A nanobody against exodeoxyribonuclease V subunit alpha

The starting design is a nanobody modelled on exodeoxyribonuclease V subunit alpha from Pasteurellaceae, possibly a single domain of it. Its CDR2 lies against a target helix, while CDR3 runs along a strand. Structures and outcomes here come from a prediction model, so real binding may differ.

Target: MKGYRADCVAQVLQSAVENYADFLHYIQSLSAQNAQLEDNILAEVFAKFNSVRFLTALRTGEFGVEQLNQSIAEKLRQKGLLQFKHSRDWYLGQPVMVNRNDNNVGLFNGDIGIYLGNRRVWFETGDGYKSVSISRVPSHETAFVMTVHKSQGSEFPHTFLVLPTENSPILSKELIYTALTRAKKQLTVFTAENIWKSAVRNPIKRQSGLGNLLSINNRA

Starting design: EVQLQASGGGLVQAGGSLRLSCAASGSISSNYIMAWYRQSPGKERELVAKSLGGLTPIADSVKGRFTISNDAAKNTVDLQMNSLKPEDTAVYYCNARNVFGPRRSSGDADVWGQGTQVTVSS

Predicted starting complex, target first:
């Protein structure tokens, strides 16, 4: 029997520690050396951060993006990889995802930034990198974990998919397909066995609008 | 322990078809990502197609021309290649990787089949 156990949150947290350690140690060394954040350094920072991605299906609950980001940040702090008094503060190494477009700063919904100290958040752009003052970053959230939907269009060497322990309509073969396409090299899944078996047994649905309308109208 | 044996390569004219087969010596369950990769001379190995359960994402460069299928009864993963082009010339490898892996990352080695050469002449 492989897969998810009753203590799966602990396993997700441990995996996050193992997989973000190299990234966070690198950032700590840059800060200790007062390194200049030139393009080659920023490229390495983002390459290390983007080497893994944690995805979840839910926004709320024990396995939701909000609780998981909070729990991961706290676990990383306990391990000495992050330092903050309150998780709502900006802290060195904090990854964030912008929640809405802001043309004034040139940031768009889904853009990923990393706080690298000196009140600057650095963002990867199509042309390179730019920094934005913490006072000018628009609505955002911590981004150690994101929803599968928000990862669309991106690929990562190692993708981790966190599924809840209770069955849900949001758990579909399409969700798993999306996570599978995000994994350039490896997909690792945290799930309960019954949840996984149910999700992978159902075929990929390419639903027409008619199918959705029929479901709404209670057609058997 | 899963072992993989790839076969079906050969020489084919542009526009032709080939079917590659990857036979597994152990059970291929829905817990394994099965994949086909290819490597052209002087280039890095690139993903062609994956299969996990019934999910079969295909690389954009071959979408519409290649399909991947699993046969659980025969314990094989096949790559059907149609409308072949000279740029499809490569050594093709099959691969298996467990989605649950060890709870720690080390020791989760890929299983690779030996390569099979596909040559598409113009």
């Amino acid at each position: 029997m492989k897969g998810y156990r009753a203590d799966c949150v602990a396993q997700v947290l441990q995996s996050a520690v193992e997989n973000y350690a190299d990234f966070l140690h690198y950032i700590q060394s840059l800060s200790a050396q007062n390194a200049q954040l030139e393009d080659n350094i920023l490229a390495e920072v983002f390459a290390k951060f983007n080497s893994v991605r944690f995805l979840t299906a839910l926004r709320t609950g024990e396995f939701g993006v909000e609780q998981l980001n909070q729990s991961i940040a706290e676990k990383l702090r306990q391990k000495g990889l992050l330092q903050f008094k309150h998780s709502r503060d900006w802290y060195l190494g904090q990854p964030v995802m912008v929640n809405r477009n802001d043309n004034n700063v040139g940031l768009f919904n889904g853009d990923i930034g990393i706080y690298l100290g000196n009140r600057r958040v650095w963002f990867e752009t199509g042309d390179g990198y730019k920094s934005v003052s913490i006072s000018r970053v628009p609505s955002h959230e911590t981004a150690f974990v994101m929803t599968v939907h928000k990862s669309q269009g991106s690929e990562f060497p190692h993708t981790f998919l966190v599924l809840p322990t209770e069955n849900s309509p949001i758990l579909s073969k399409e969700l798993i397909y999306t996570a599978l396409t995000r994994a350039k090299k490896q997909l690792t899944v945290f799930t309960a066995e019954n949840i996984w078996k149910s999700a992978v047994r159902n075929p990929i649905k390419r639903q027409s609008g008619l199918g959705n309308l029929l479901s709404i109208n209670n057609r058997a | 322990e899963v072992q993989l044996q790839a076969s079906g390569g050969g020489l084919v004219q542009a526009g032709g078809s080939l079917r590659l087969s990857c036979a597994a010596s152990g059970s291929i369950s829905s817990n394994y990502i099965m994949a086909w990769y290819r490597q052209s001379p002087g280039k890095e190995r690139e993903l062609v197609a994956k299969s996990l359960g019934g999910l079969t994402p295909i690389a954009d460069s071959v979408k519409g021309r290649f399909t991947i299928s699993n046969d659980a009864a025969k314990n094989t993963v096949d790559l059907q290649m149609n409308s072949l082009k000279p740029e499809d010339t490569a050594v093709y490898y099959c691969n298996a990787r467990n989605v649950f892996g060890p709870r720690r990352s080390s020791g989760d080695a890929d299983v690779w089949g030996q390569g099979t050469q596909v040559t598409v002449s113009s």

Numbering is sequential along each chain, with no antibody scheme. Binder Leu55 rests on target Lys173, Ile176 and Tyr177, and binder Lys50 hydrogen-bonds to the backbone of target Leu180 and Ala183. Binder Val99 pairs backbones with target Val189. Every swap is in the binder, and each mutant is made from and compared with the running best, initially this design.

The first mutant changes Ile33 to Met in CDR1 and Gly101 to Ala in CDR3. Ile33 touches target Leu180 and Leu187, while Gly101 has no lasting contact. Predicted affinity increases greatly, and this becomes the running best. In a shifted pose, Met33 keeps Leu180, and Ala101 meets target Phe190 and bonds backbone to backbone with Val189. Alanine may steady the strand pairing, though the swaps are not tested separately.

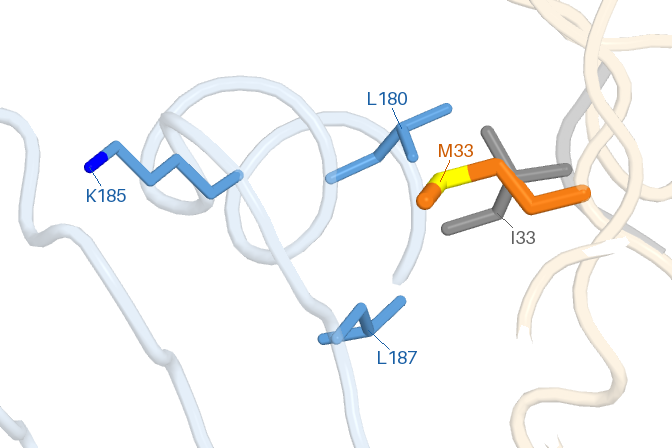
Ile33 to Met near target Leu180 and Leu187, with the old side chain gray, the new one orange and target residues blue. Throughout, dashed lines are the polar contacts of just the one model drawn; the text follows the consensus of the predictions, so the two can differ.

The next mutant takes Lys50 to Ile, Pro57 to Trp, Phe100 to Ile and Ala101 to Phe. Lys50 and Ala101 make the backbone bonds described above. Pro57 touches target Tyr177, Leu180 and Thr181, and Phe100 touches target Thr191, Glu193 and Trp196. The set is predicted to be very damaging and is dropped. Ile50 cannot make lysine's bonds, Ile100 keeps only Glu193, and Phe101 pairs with Thr191 as the pose moves. New contacts elsewhere apparently cannot replace the lost bonds and Val189 pairing.

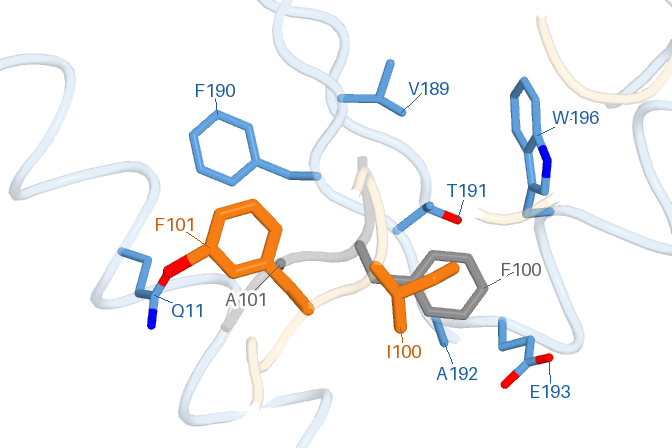
Ala101 to Phe and Phe100 to Ile near target Val189, Phe190, Thr191 and Trp196, with the old binder laid onto the new pose.

Asn31 to Ser comes with Asp110 to Asn. Asn31 grazes target Trp196, and Asp110 has no stable partner. The pair is predicted to be tolerated, without gain, so the running best stands. Contacts are essentially unchanged, suggesting that both swaps are peripheral.

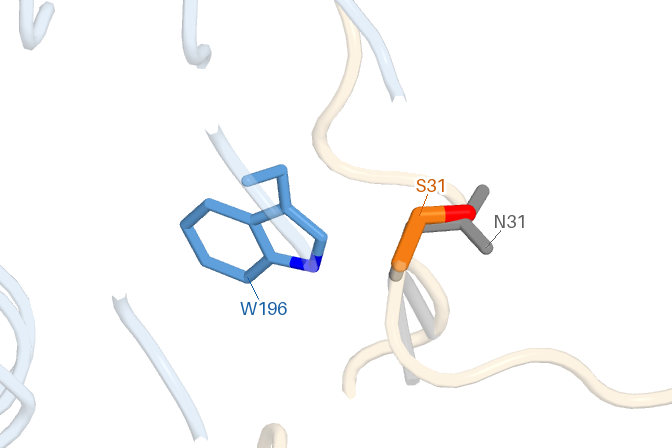
Asn31 to Ser beside target Trp196.

In CDR3, Arg97 goes to Tyr and Arg103 to Thr. Arg97 lies against target Gln186, and Arg103 brushes target Gln11. This mutant is predicted to bind better and takes over as the running best. The pose adjusts, and Tyr97 keeps Gln186 while hydrogen-bonding to the backbone of target Leu187. Thr103 makes no lasting contact. The new bond may help, as may shedding positive charge near target Lys185.

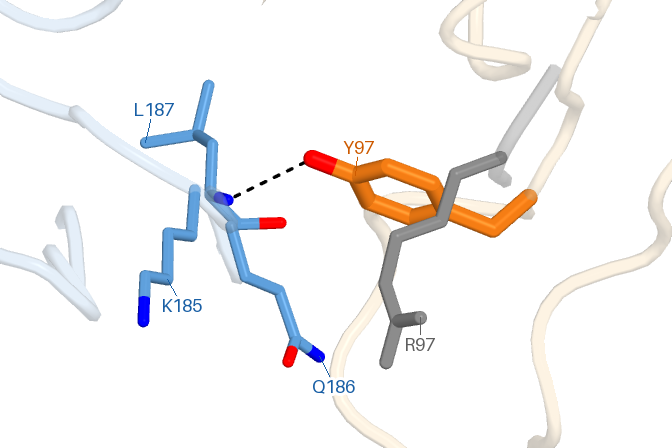
Arg97 to Tyr near target Lys185, Gln186 and Leu187.

Pro57 to Arg, Tyr97 to Gln, Pro102 to Gln and Thr103 to Tyr follow together. Pro57 sits on the target helix and Tyr97 on the strand, while the other two lack stable contacts. The combination is expected to enhance affinity, and all four swaps are carried forward. Gln97 bonds to the backbone of both target Lys185 and Leu187, and binder Arg104 gains a bond to Leu187. Arg57 retains target Leu180 and Thr181, Gln102 grazes target Thr191, and Tyr103 stays free. Better bonding along the strand is a plausible cause.

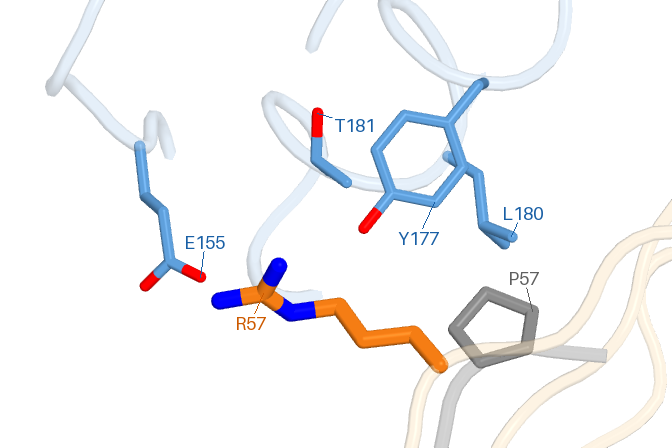
Pro57 to Arg near target Tyr177, Leu180 and Thr181.

Another mutant changes Asn31 to Thr and Phe100 to Leu. Asn31 skims target Trp196, and Phe100 covers target Thr191, Glu193 and Trp196. Predicted affinity is about the same, and neither swap is kept. Both new side chains touch Trp196, and Leu100 trades Thr191 for target Val189. Binder Tyr103 gains a bond to Glu193 while binder Ser30 loses one to Trp196, so gains and losses may cancel.

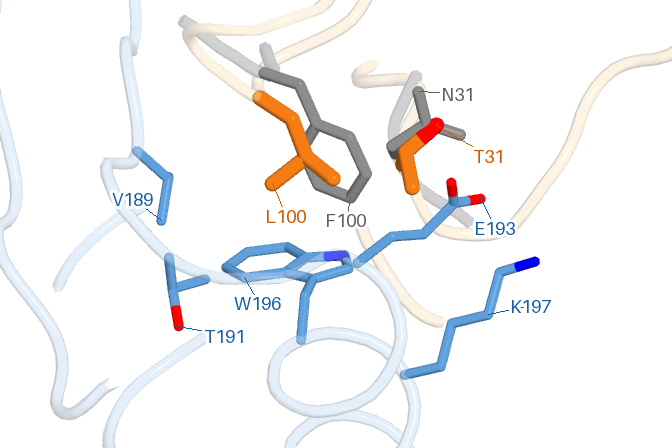
Phe100 to Leu and Asn31 to Thr near target Val189, Glu193 and Trp196.

In CDR2, Leu52 goes to His and Thr56 to Asn. Leu52 nestles against target Ile176 and Trp196, while Thr56 lightly meets target Tyr177, Leu180 and Asn217. Predicted affinity decreases sharply, and the mutant is discarded. His52 trades Ile176 for Leu180, Asn56 loses contact, and the shifted pose costs binder Lys50 and Gln97 backbone bonds. A polar ring may suit this hydrophobic patch poorly.

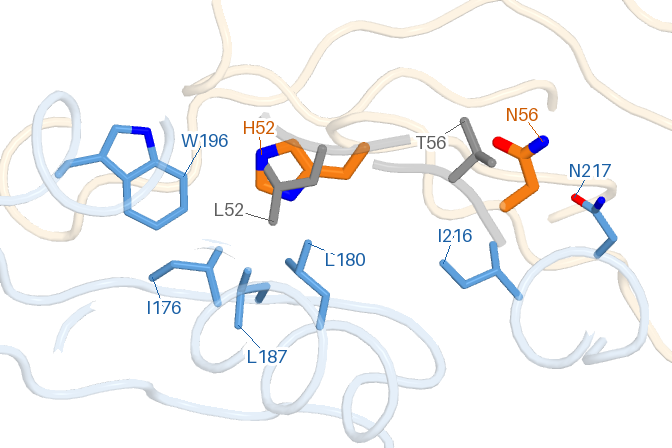
Leu52 to His and Thr56 to Asn near target Ile176, Leu180, Trp196 and Asn217.

Asn31 to Thr and Phe100 to Leu, at the positions beside target Trp196, return with Gln102 to Gly and Arg104 to Ser. Gln102 grazes target Thr191, and Arg104 bonds to target Thr188 and the Leu187 backbone. This mutant is predicted to bind worse and is set aside. Ser104 only brushes Thr188, and Gly102 only target Gln11. Since the first two swaps were tolerated together, the cost probably lies in losing arginine's bonds or loosening the loop with glycine.

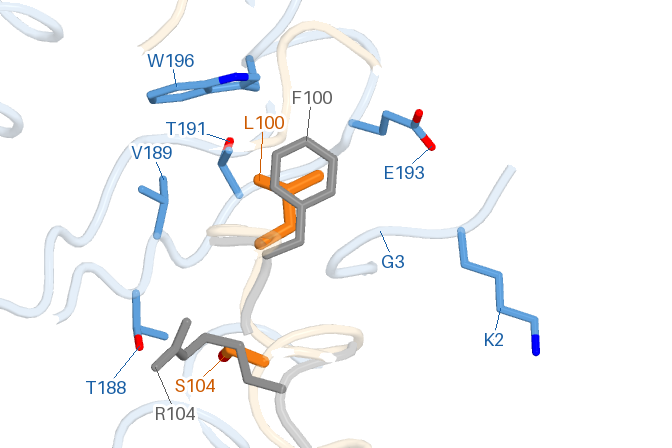
Phe100 to Leu and Arg104 to Ser near target Thr188, Val189 and Trp196.

Gln97 to Arg and Gln102 to Pro restore starting residues. Gln97 holds the backbone of target Lys185 and Leu187, while Gln102 barely reaches the target. The pair is expected to reduce affinity greatly, leaving the running best unchanged. Arg97 bonds only to Lys185, Pro102 makes no lasting contact, and binder Arg104 loses its bonds to target Leu187 and Thr188. Either swap could be disturbing the loop's fit along the strand.

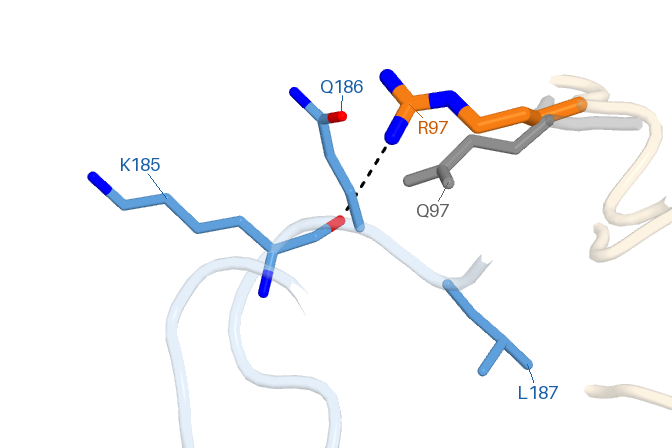
Gln97 to Arg near target Lys185, Gln186 and Leu187.

Gly54 to Arg is paired with Thr56 to Gly. Gly54 has no stable partner, and Thr56 skims target Tyr177, Leu180 and Asn217. Predicted affinity decreases, so neither is retained. Arg54 finds no partner and Gly56 just grazes Tyr177. Binder Leu52 loses target Ile176, and binder Arg104 its bond to target Leu187, perhaps because moving the glycine reshapes CDR2.

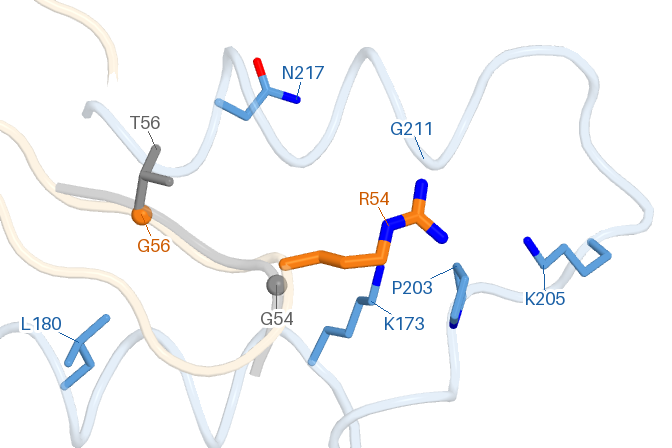
Thr56 to Gly and Gly54 to Arg near target Lys173, Leu180 and Asn217.

Gln97 to Asn is tried with Phe100 to Leu. Gln97 bonds to the target backbone at Lys185 and Leu187, and Phe100 lies by target Trp196. The mutant is predicted to be damaging and is not kept. Leu100 sits as it did when tolerated, but Asn97 makes neither bond, and binder Arg104 also lets go of the Leu187 backbone. Asparagine, one carbon shorter, probably cannot reach.

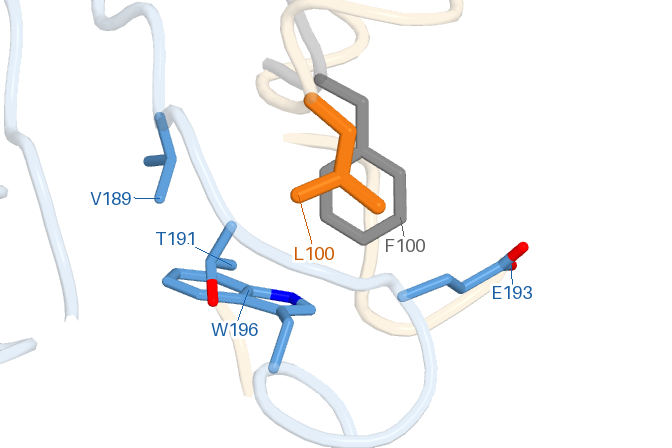
Phe100 to Leu near target Val189, Thr191, Glu193 and Trp196.

The next mutant combines Ser30 to Asn, Ser51 to Leu, Leu52 to Met and Gly54 to Ala. Ser30 bonds to target Trp196 and touches Val200, Ser51 grazes target Leu180, Leu52 contacts target Ile176 and Trp196, and Gly54 is free. It is predicted to bind much worse and is dropped. Asn30 loses the Trp196 bonds, Leu51 loses contact, and Ala54 brushes target Tyr177. Met52 leaves Ile176 for Leu180 and Leu187, while binder Gln97 and Arg104 lose their bonds to target Leu187. These losses may add up, with no swap singled out.

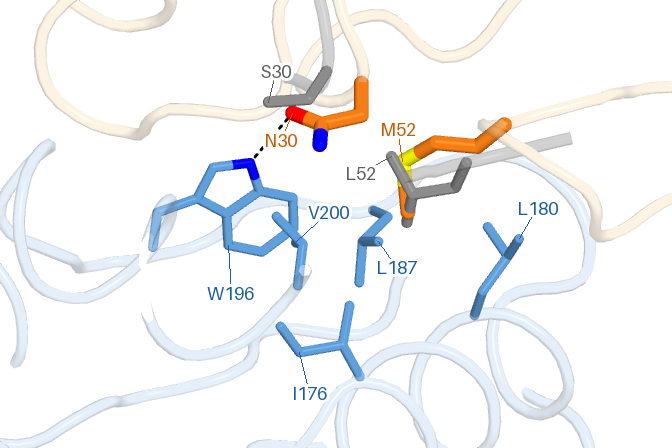
Leu52 to Met and Ser30 to Asn near target Ile176, Trp196 and Val200.

Gly54 to Leu and Thr56 to Asn come with Gln97 to Asn and Ala101 to Met. Gly54 and Thr56 touch little or nothing, Gln97 bonds to the target backbone, and Ala101 meets target Val189 and Phe190. Predicted affinity decreases steeply, and the running best stays. Met101 keeps alanine's contacts and adds target Thr188, but Leu54 and Asn56 offer little, and binder Leu52 loses target Ile176. Asn97 again lacks glutamine's bonds, which probably explains part of the drop.

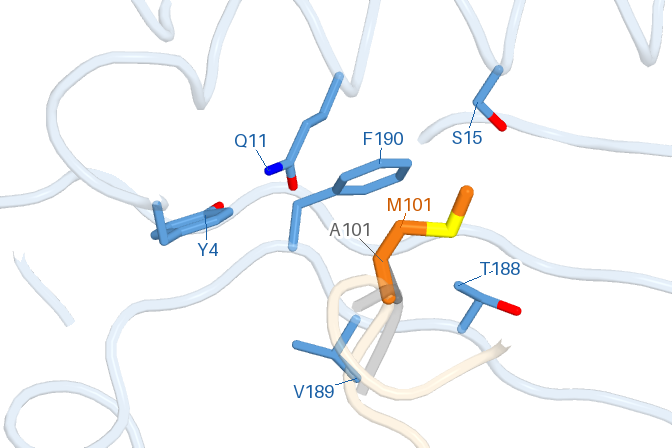
Ala101 to Met near target Thr188, Val189 and Phe190.

Leu52 to Phe is combined with Leu55 to Ser. Leu52 touches target Ile176 and Trp196, and Leu55 covers target Lys173, Ile176 and Tyr177. The pair is expected to reduce affinity severely and is discarded. In a shifted pose, Phe52 meets target Leu180, Leu187 and Trp196, while binder Met33 loses the two leucines. Ser55 merely grazes target Thr181. The ring may crowd Met33, and serine is probably too small and polar to cover the helix.

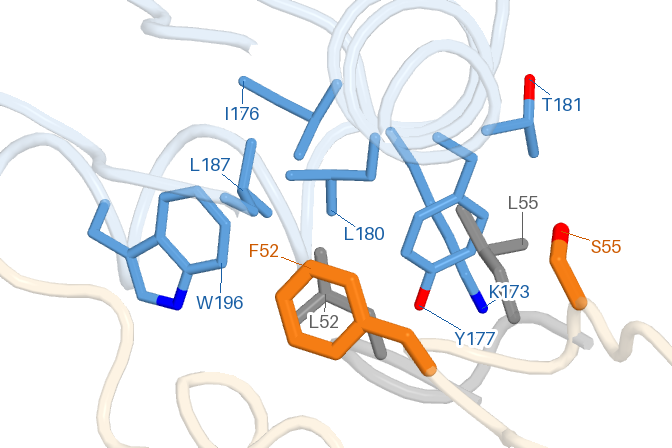
Leu52 to Phe and Leu55 to Ser near target Ile176, Tyr177, Leu180 and Trp196.

The best design overall is the fifth mutant, predicted with a confident interface to bind much better than the start. It carries Met33, Arg57, Gln97, Ala101, Gln102 and Tyr103.

Final design: EVQLQASGGGLVQAGGSLRLSCAASGSISSNYMMAWYRQSPGKERELVAKSLGGLTRIADSVKGRFTISNDAAKNTVDLQMNSLKPEDTAVYYCNAQNVFAQYRSSGDADVWGQGTQVTVSS

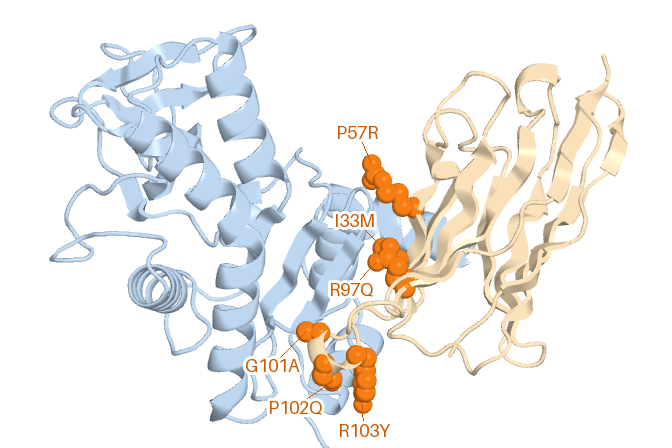
The final complex, with the target pale blue, the binder pale orange and side chains that differ from the start as orange spheres.

On this target, the predictions favor aliphatic cover for Ile176, Tyr177, Leu180, Leu187 and Trp196, supplied by binder Met33, Leu52 and Leu55. They also favor hydrogen bonds to exposed target backbone, from the long polar side chains of binder Lys50, Gln97 and Arg104 and from the main chain of Val99 and Ala101. Binder Ser30 adds bonds to target Trp196, and position 100 suits a hydrophobic residue such as Phe or Leu.

The predictions argue against Asn or Arg in place of Gln97, and against giving up Lys50 or Arg104. Every mutant that replaces Leu52, Gly54, Leu55 or Thr56 is also predicted to bind worse. All of these swaps came with others, so their individual effects remain inferences.